The target is a bacterial proteic killer suppression protein.

Target sequence: MIKSFRDRRTAAIARGTPSRKLPRDIQRTALKKLRQLEAATNLDDLRIPPGNRLEALRGNREGQHSIRINSQWRICFRFHDGDAHDVEIVDYH

Starting nanobody (VHH), numbered sequentially along the chain: QLQLVESGGGLVQAGGSMRLSCAASRNIDIFELGWHRQAPGKQRELVAKIGLFSTHYADSVKGRFTISRDNTKNTVYLQMNSLKVEDTAVYYCAAGDLYSKEDYWGQGTQVTVSS

This is the structural model for those sequences.
Amino acid sequence: MIKSFRDRRTAAIARGTPSRKLPRDIQRTALKKLRQLEAATNLDDLRIPPGNRLEALRGNREGQHSIRINSQWRICFRFHDGDAHDVEIVDYH
Amino acid sequence: QLQLVESGGGLVQAGGSMRLSCAASRNIDIFELGWHRQAPGKQRELVAKIGLFSTHYADSVKGRFTISRDNTKNTVYLQMNSLKVEDTAVYYCAAGDLYSKEDYWGQGTQVTVSS
């Protein structure tokens, strides 16, 4: 399950509340990916579909993983004990 | 601060139904919500929880209990069907803020199932 969000904007999108700062089409995809993240019981569940491009992050995001929304946007999170923490939609330009 | 107030408990016959309600003092949209129970002489146990997209139930209540939420009324519900004497407990509403990570508890409501 998702146990926490990093910011209120990400949490609002998870509720289905539109954001003016994000393209409408990425918001629908983000919601779909957040549902997949909620349903995951282990990290490997997120390798399917392969378009998620599950990746362990480095540097200032060490200990986080990401899945792709598209070529620019990702969902970043920490995953432990079957739960997702600090879930954040990030502009990965 | 979030205040949680349970209602709907009382006495019911085995095989009967009861609905618990939990009213929150403010918006619960980004909360994980749940019901726990504590029978006399036992530890508090999870009954059901509801996240943004999914629900989870204890094995002892699966198929008999249903958790739901109405964010417009800031309320979470527990529908209890096919009640058993073993379901007798104080039921507590719980809320976890998915942003601040703070947890909140209600005062509890007694449910008594008679044979």

Every structure and outcome here is a computer prediction, and nothing has been measured.

## Candidate 1: Lys49Leu

The binder's Lys49, in CDR2, rests against the target's Met1, close to the like charge of target Lys3. Swapping it for leucine leaves predicted affinity about as it is.

Leu49 only grazes those residues. Relief from charge repulsion may be offset by lost packing, and Lys49 stays.

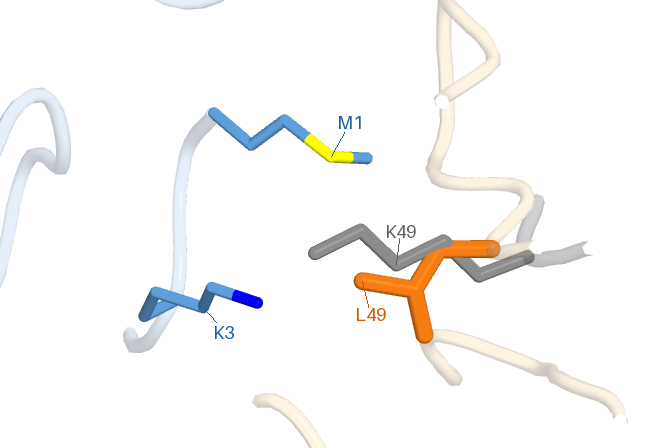
Lys49Leu, with the old side chain in gray, the new one in orange, and target Met1 and Lys3 in blue. Only one of the repeated predictions is pictured each time, with dashes for its possible hydrogen bonds; only those that persist from model to model count as bonds in the text.

## Candidate 2: Glu32Asp and Gly51Arg

Glu32 in the binder's CDR1 forms a salt bridge with target Lys3, while Gly51 in CDR2 just brushes target Met1 and Glu38. With aspartate and arginine in their places, the binder's modelled hold is far weaker.

No reliable bound structure emerges. Aspartate has less reach and arginine may crowd the interface, but their effects can't be separated.

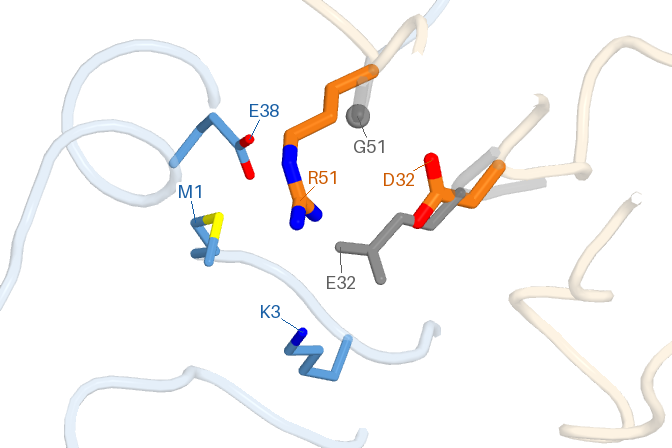
Glu32Asp and Gly51Arg beside target Met1, Lys3 and Glu38.

## Candidate 3: Ile30Leu and Lys101Phe

Ile30 in CDR1 lies against target Ala11 and Arg15. Lys101 in CDR3 touches target Ser4 and makes a salt bridge with target Asp86. Predicted affinity after the two swaps stands below that of the best design so far.

The new contacts are uncertain. Phenylalanine cannot form a salt bridge, though leucine's different branching could also matter.

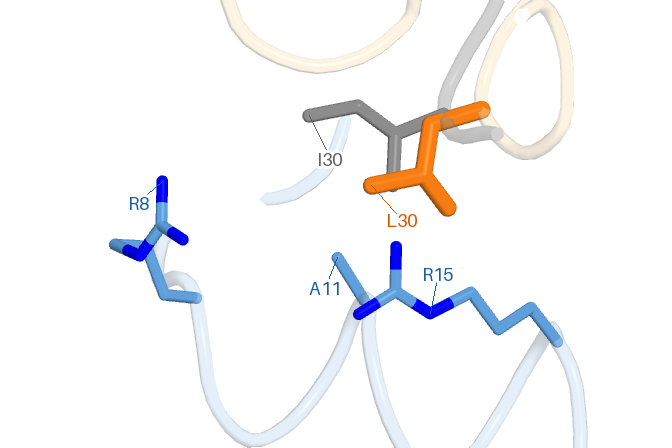
Ile30Leu with target Arg8, Ala11 and Arg15.

## Candidate 4: Phe53Gln and Tyr99Arg

Phe53 in CDR2 nestles among the target's helical residues Ala14, Leu31, Leu34, Arg35 and Glu38, and Tyr99 in CDR3 meets target Asp7 and Arg8. For this double variant, computed affinity declines sharply.

The binder can't be placed with confidence. A polar glutamine in a largely greasy pocket could be responsible, as could a new positive charge near target Arg8.

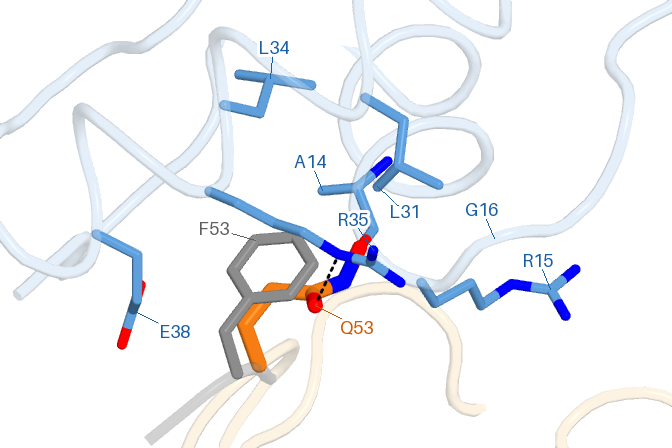
Phe53Gln among target Ala14, Leu31, Leu34, Arg35 and Glu38.

## Candidate 5: Phe53Met

Here the binder's Phe53 changes alone, trading its ring in that helical pocket for a flexible chain. If this swap were made, binding is predicted to suffer badly.

There is no dependable structure to inspect. Since methionine is also nonpolar, the result suggests that the pocket needs shape as well as hydrophobicity.

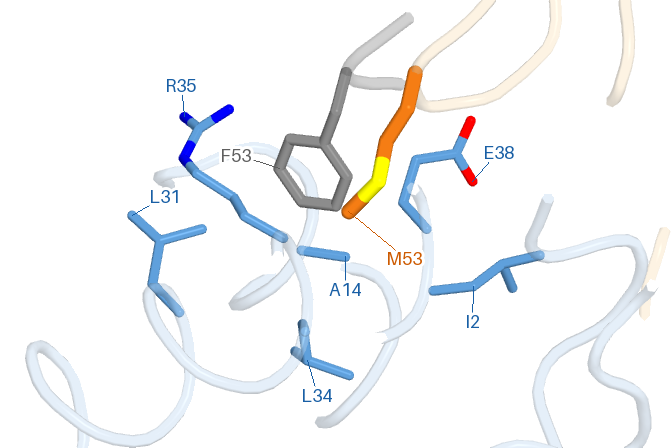
Phe53Met with target Ile2, Ala14, Leu31, Leu34, Arg35 and Glu38.

## Candidate 6: Glu32Lys and Leu98Ile

The binder's Glu32 pairs with target Lys3. Leu98 in CDR3 leans on target Lys3 and Phe5, and its backbone hydrogen-bonds to that of Phe5. Together, the two swaps greatly weaken predicted affinity.

The bound arrangement is unresolved. Lys32 may repel target Lys3, or isoleucine's branch near the main chain may disturb the backbone pairing.

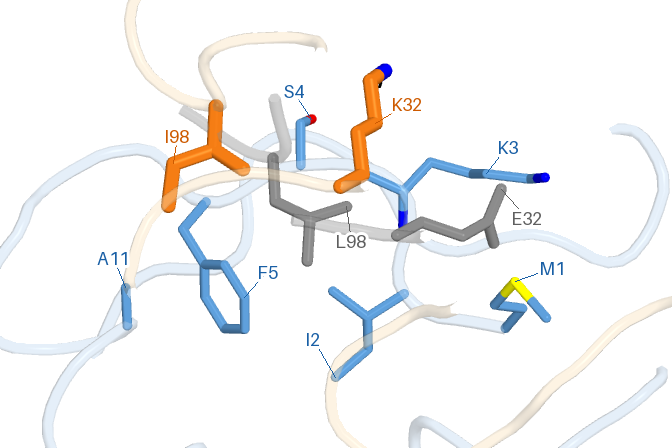
Glu32Lys and Leu98Ile near target Met1, Lys3 and Phe5.

## Candidate 7: Phe53Leu

Leucine replaces the binder's Phe53 ring, which sits against target Leu31, Leu34 and their neighbours. In this variant, the expected hold on the target is weaker.

Again the contacts can't be trusted. Leucine costs less than methionine, but probably fills the pocket less well than a broad, flat ring.

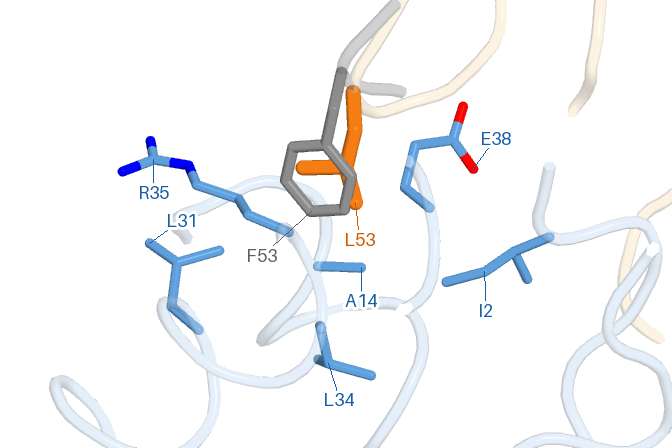
Phe53Leu surrounded by target Ala14, Leu31, Leu34, Arg35 and Glu38.

## Candidate 8: His56Lys

His56 in CDR2 has no consistent contact with the target. Computed affinity after the swap to lysine stands above that of the starting design, making this the best design so far.

Lys56 only skims target Met1, so the contacts don't explain the gain. The swap is carried forward.

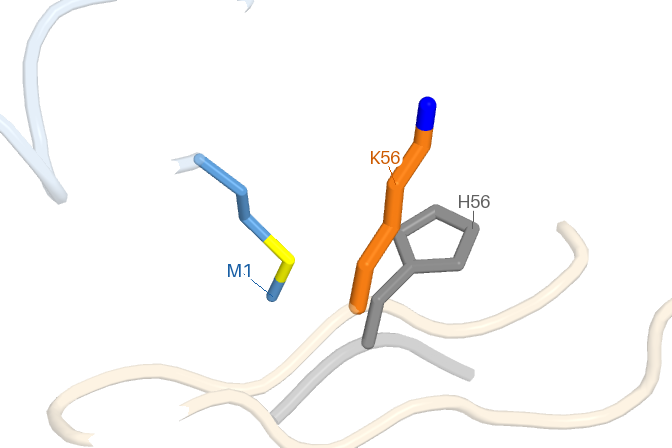
His56Lys next to target Met1.

## Candidate 9: Glu32Ile

In the Lys56 design, the binder's Glu32 lies along target Lys3 and forms a salt bridge with it. For the isoleucine variant, predicted affinity holds roughly steady.

Ile32 presses against target Met1 and Lys3, so nonpolar contact seems able to stand in for the charge pair. With no clear gain, Glu32 stays.

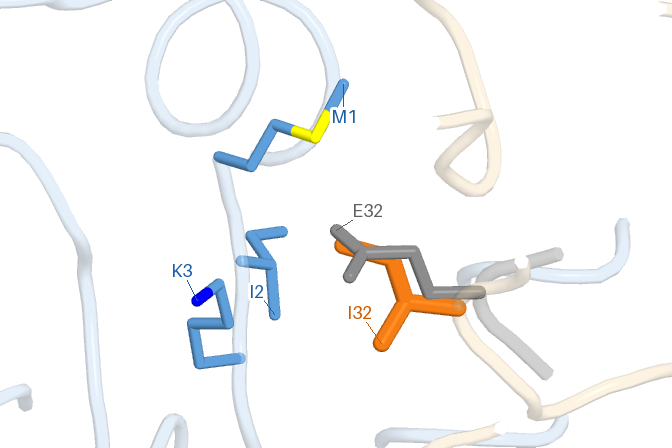
Glu32Ile alongside target Met1, Ile2 and Lys3.

## Candidate 10: Tyr99Leu

The binder's Tyr99, resting on target Asp7 and Arg8, becomes a smaller leucine. With this swap, binding is expected to improve greatly.

Leu99 keeps the contact with target Arg8 and exchanges Asp7 for Ala11, while binder Ser54 stops packing against target Glu38. A compact nonpolar side chain probably fits better against the alanine's methyl group and the arginine's hydrocarbon stem. Leu99 joins Lys56 in the best design so far.

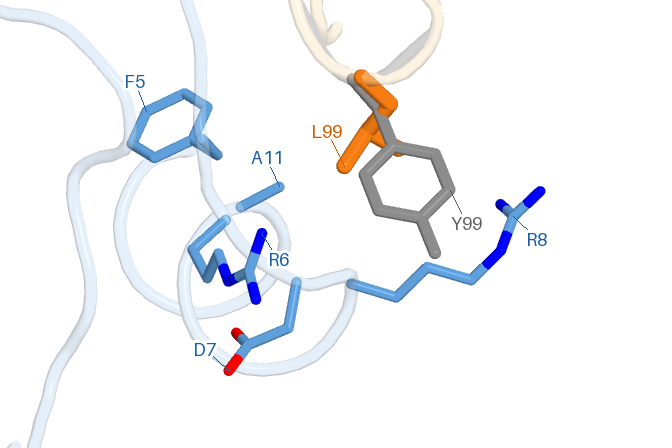
Tyr99Leu with target Asp7, Arg8 and Ala11.

## Candidate 11: Lys101Gly

Glycine removes the side chain with which binder Lys101 reaches target Ser4 and Asp86. The swap weakens modelled affinity.

Gly101 makes no lasting contact. Losing the salt bridge and packing is the likely cost, and a floppier CDR3 may add to it.

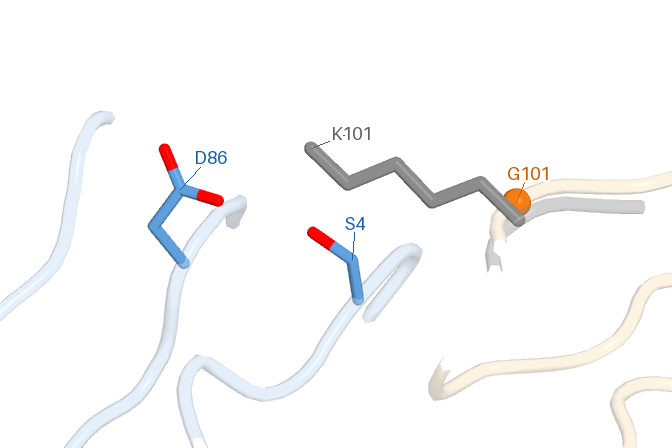
Lys101Gly beside target Ser4 and Asp86.

## Candidate 12: Phe53Pro

In the best design so far, binder Phe53 fills its pocket and also hydrogen-bonds through its backbone to target Glu38. In the proline variant, the predicted hold is far weaker.

Pro53 touches only target Arg35, although binder Ser54 regains its packing against target Glu38. Proline is small and has no backbone NH to donate, which probably explains why both the hydrogen bond and most of the pocket contact go.

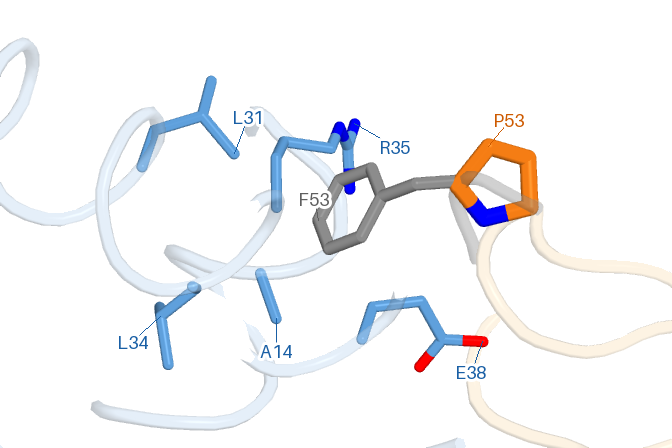
Phe53Pro with target Ala14, Leu31, Leu34, Arg35 and Glu38.

## Candidate 13: Leu52Arg

Leu52 in CDR2 sits against target Phe5 and Ala14, with a backbone hydrogen bond to target Glu38. Expected affinity after the swap to arginine stands far below that of the best design so far.

Arg52 instead lies against target Arg15 and hydrogen-bonds to its backbone. That seems a poor trade for the nonpolar packing and the bond to Glu38.

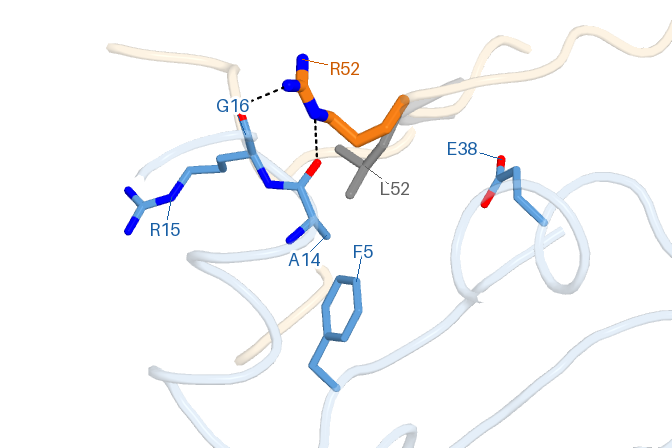
Leu52Arg near target Phe5, Ala14, Arg15 and Glu38.

## Candidate 14: Gly51Glu

The binder's Gly51, in only faint contact with target Met1 and Glu38, gains an acidic side chain. For this variant, computed affinity declines.

Glu51 touches Met1 but brings its negative charge close to Glu38. Elsewhere, binder Leu52 gains contact with target Ile2, but binder Ile30 leaves target Phe5. Binder Asp29 trades its salt bridge and packing with target Arg15 for a backbone hydrogen bond, and binder Arg69 comes near that same arginine. Repulsion from Glu38 may be nudging the whole interface.

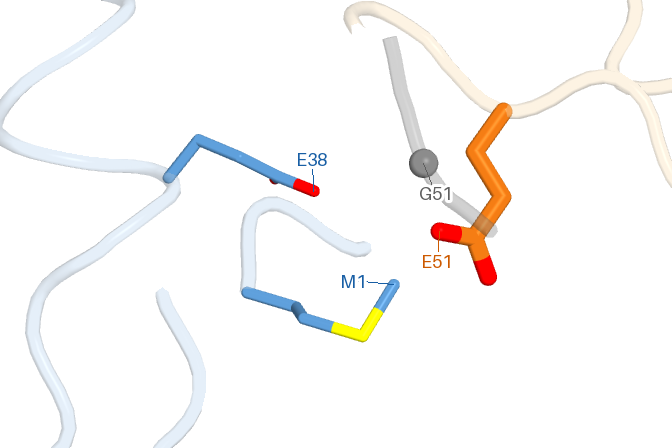
Gly51Glu with target Met1 and Glu38.

## Candidate 15: Ile30Lys

The binder's Ile30 now covers target Phe5, Ala11 and Arg15. If it became lysine, predicted binding would be severely compromised.

Lys30 still touches target Arg15 but sits near positively charged target Arg8. Binder Asp29 loses its salt bridge and packing with Arg15, and binder Glu32 its packing with target Lys3, while binder Ser54 settles against target Glu38. A nonpolar patch flanked by arginines is probably a poor home for another positive charge.

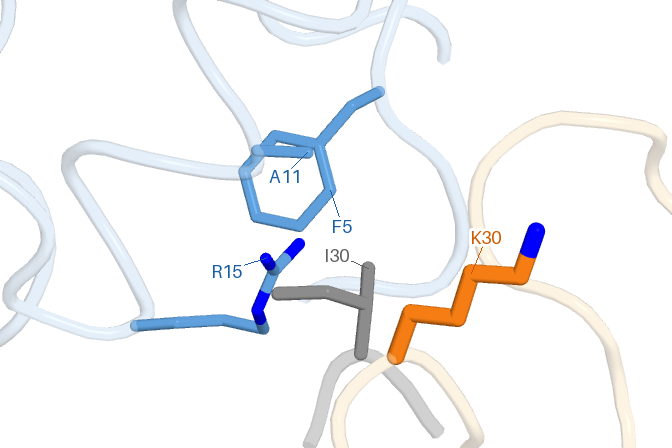
Ile30Lys beside target Phe5, Ala11 and Arg15.

## Candidate 16: Phe53Trp and Ser54Val

Binder Phe53 occupies the helical pocket, and its neighbour Ser54 hydrogen-bonds to target Glu38 through both backbone and side chain. Swapping them for tryptophan and valine improves predicted affinity, and both swaps are kept.

Trp53 retains the pocket contacts and the backbone bond to Glu38. Val54 gives up the side-chain bond, keeps the backbone one, and fits against target Met1, Glu38 and Ala39. Binder Leu52 loses touch with target Ala14. The gain could come from the larger ring, valine's added packing or both.

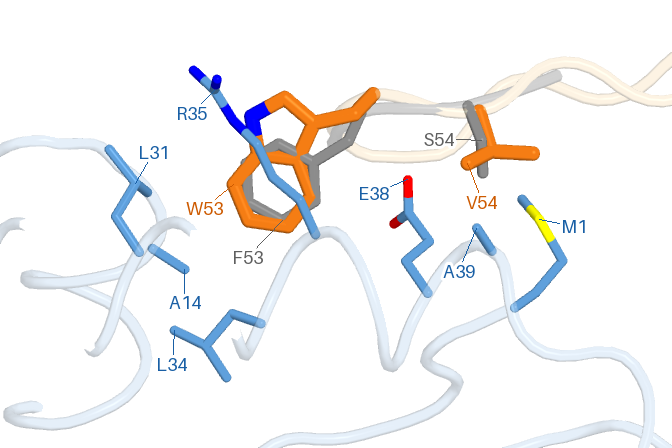
Phe53Trp and Ser54Val among target Met1, Ala14, Leu31, Leu34, Arg35, Glu38 and Ala39.

## What this target wants

The best design overall carries Phe53Trp, Ser54Val, His56Lys and Tyr99Leu. It is predicted to bind far better than the start, with a confidently modelled interface.

Final sequence: QLQLVESGGGLVQAGGSMRLSCAASRNIDIFELGWHRQAPGKQRELVAKIGLWVTKYADSVKGRFTISRDNTKNTVYLQMNSLKVEDTAVYYCAAGDLLSKEDYWGQGTQVTVSS

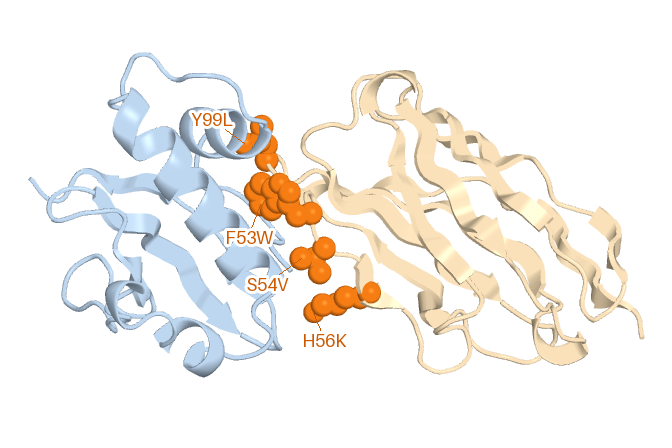
The whole final complex, with the target in pale blue, the binder in pale orange and the changed side chains as orange spheres.

The predictions favor a large aromatic ring at binder position 53, in the pocket around target Leu31 and Leu34. Leucine at 52 and valine at 54 (tried only with Trp53) flank it, and the backbone of this stretch hydrogen-bonds to target Glu38. Branched nonpolar side chains suit binder positions 30, 98 and 99, around target Phe5 and Ala11. Leu99 brings the largest predicted gain, and Leu98 pairs its backbone with that of Phe5.

Around this core, the favored design keeps salt bridges from binder Asp29 to target Arg15 and from binder Lys101 to target Asp86. Lysine is preferred to histidine at binder position 56. Position 32 accepts glutamate or isoleucine, and position 49 lysine or leucine.

The predictions argue against smaller, nonaromatic side chains at binder position 53, positive charges at 30 or 52, an acid at 51 beside target Glu38, and stripping the side chain from position 101.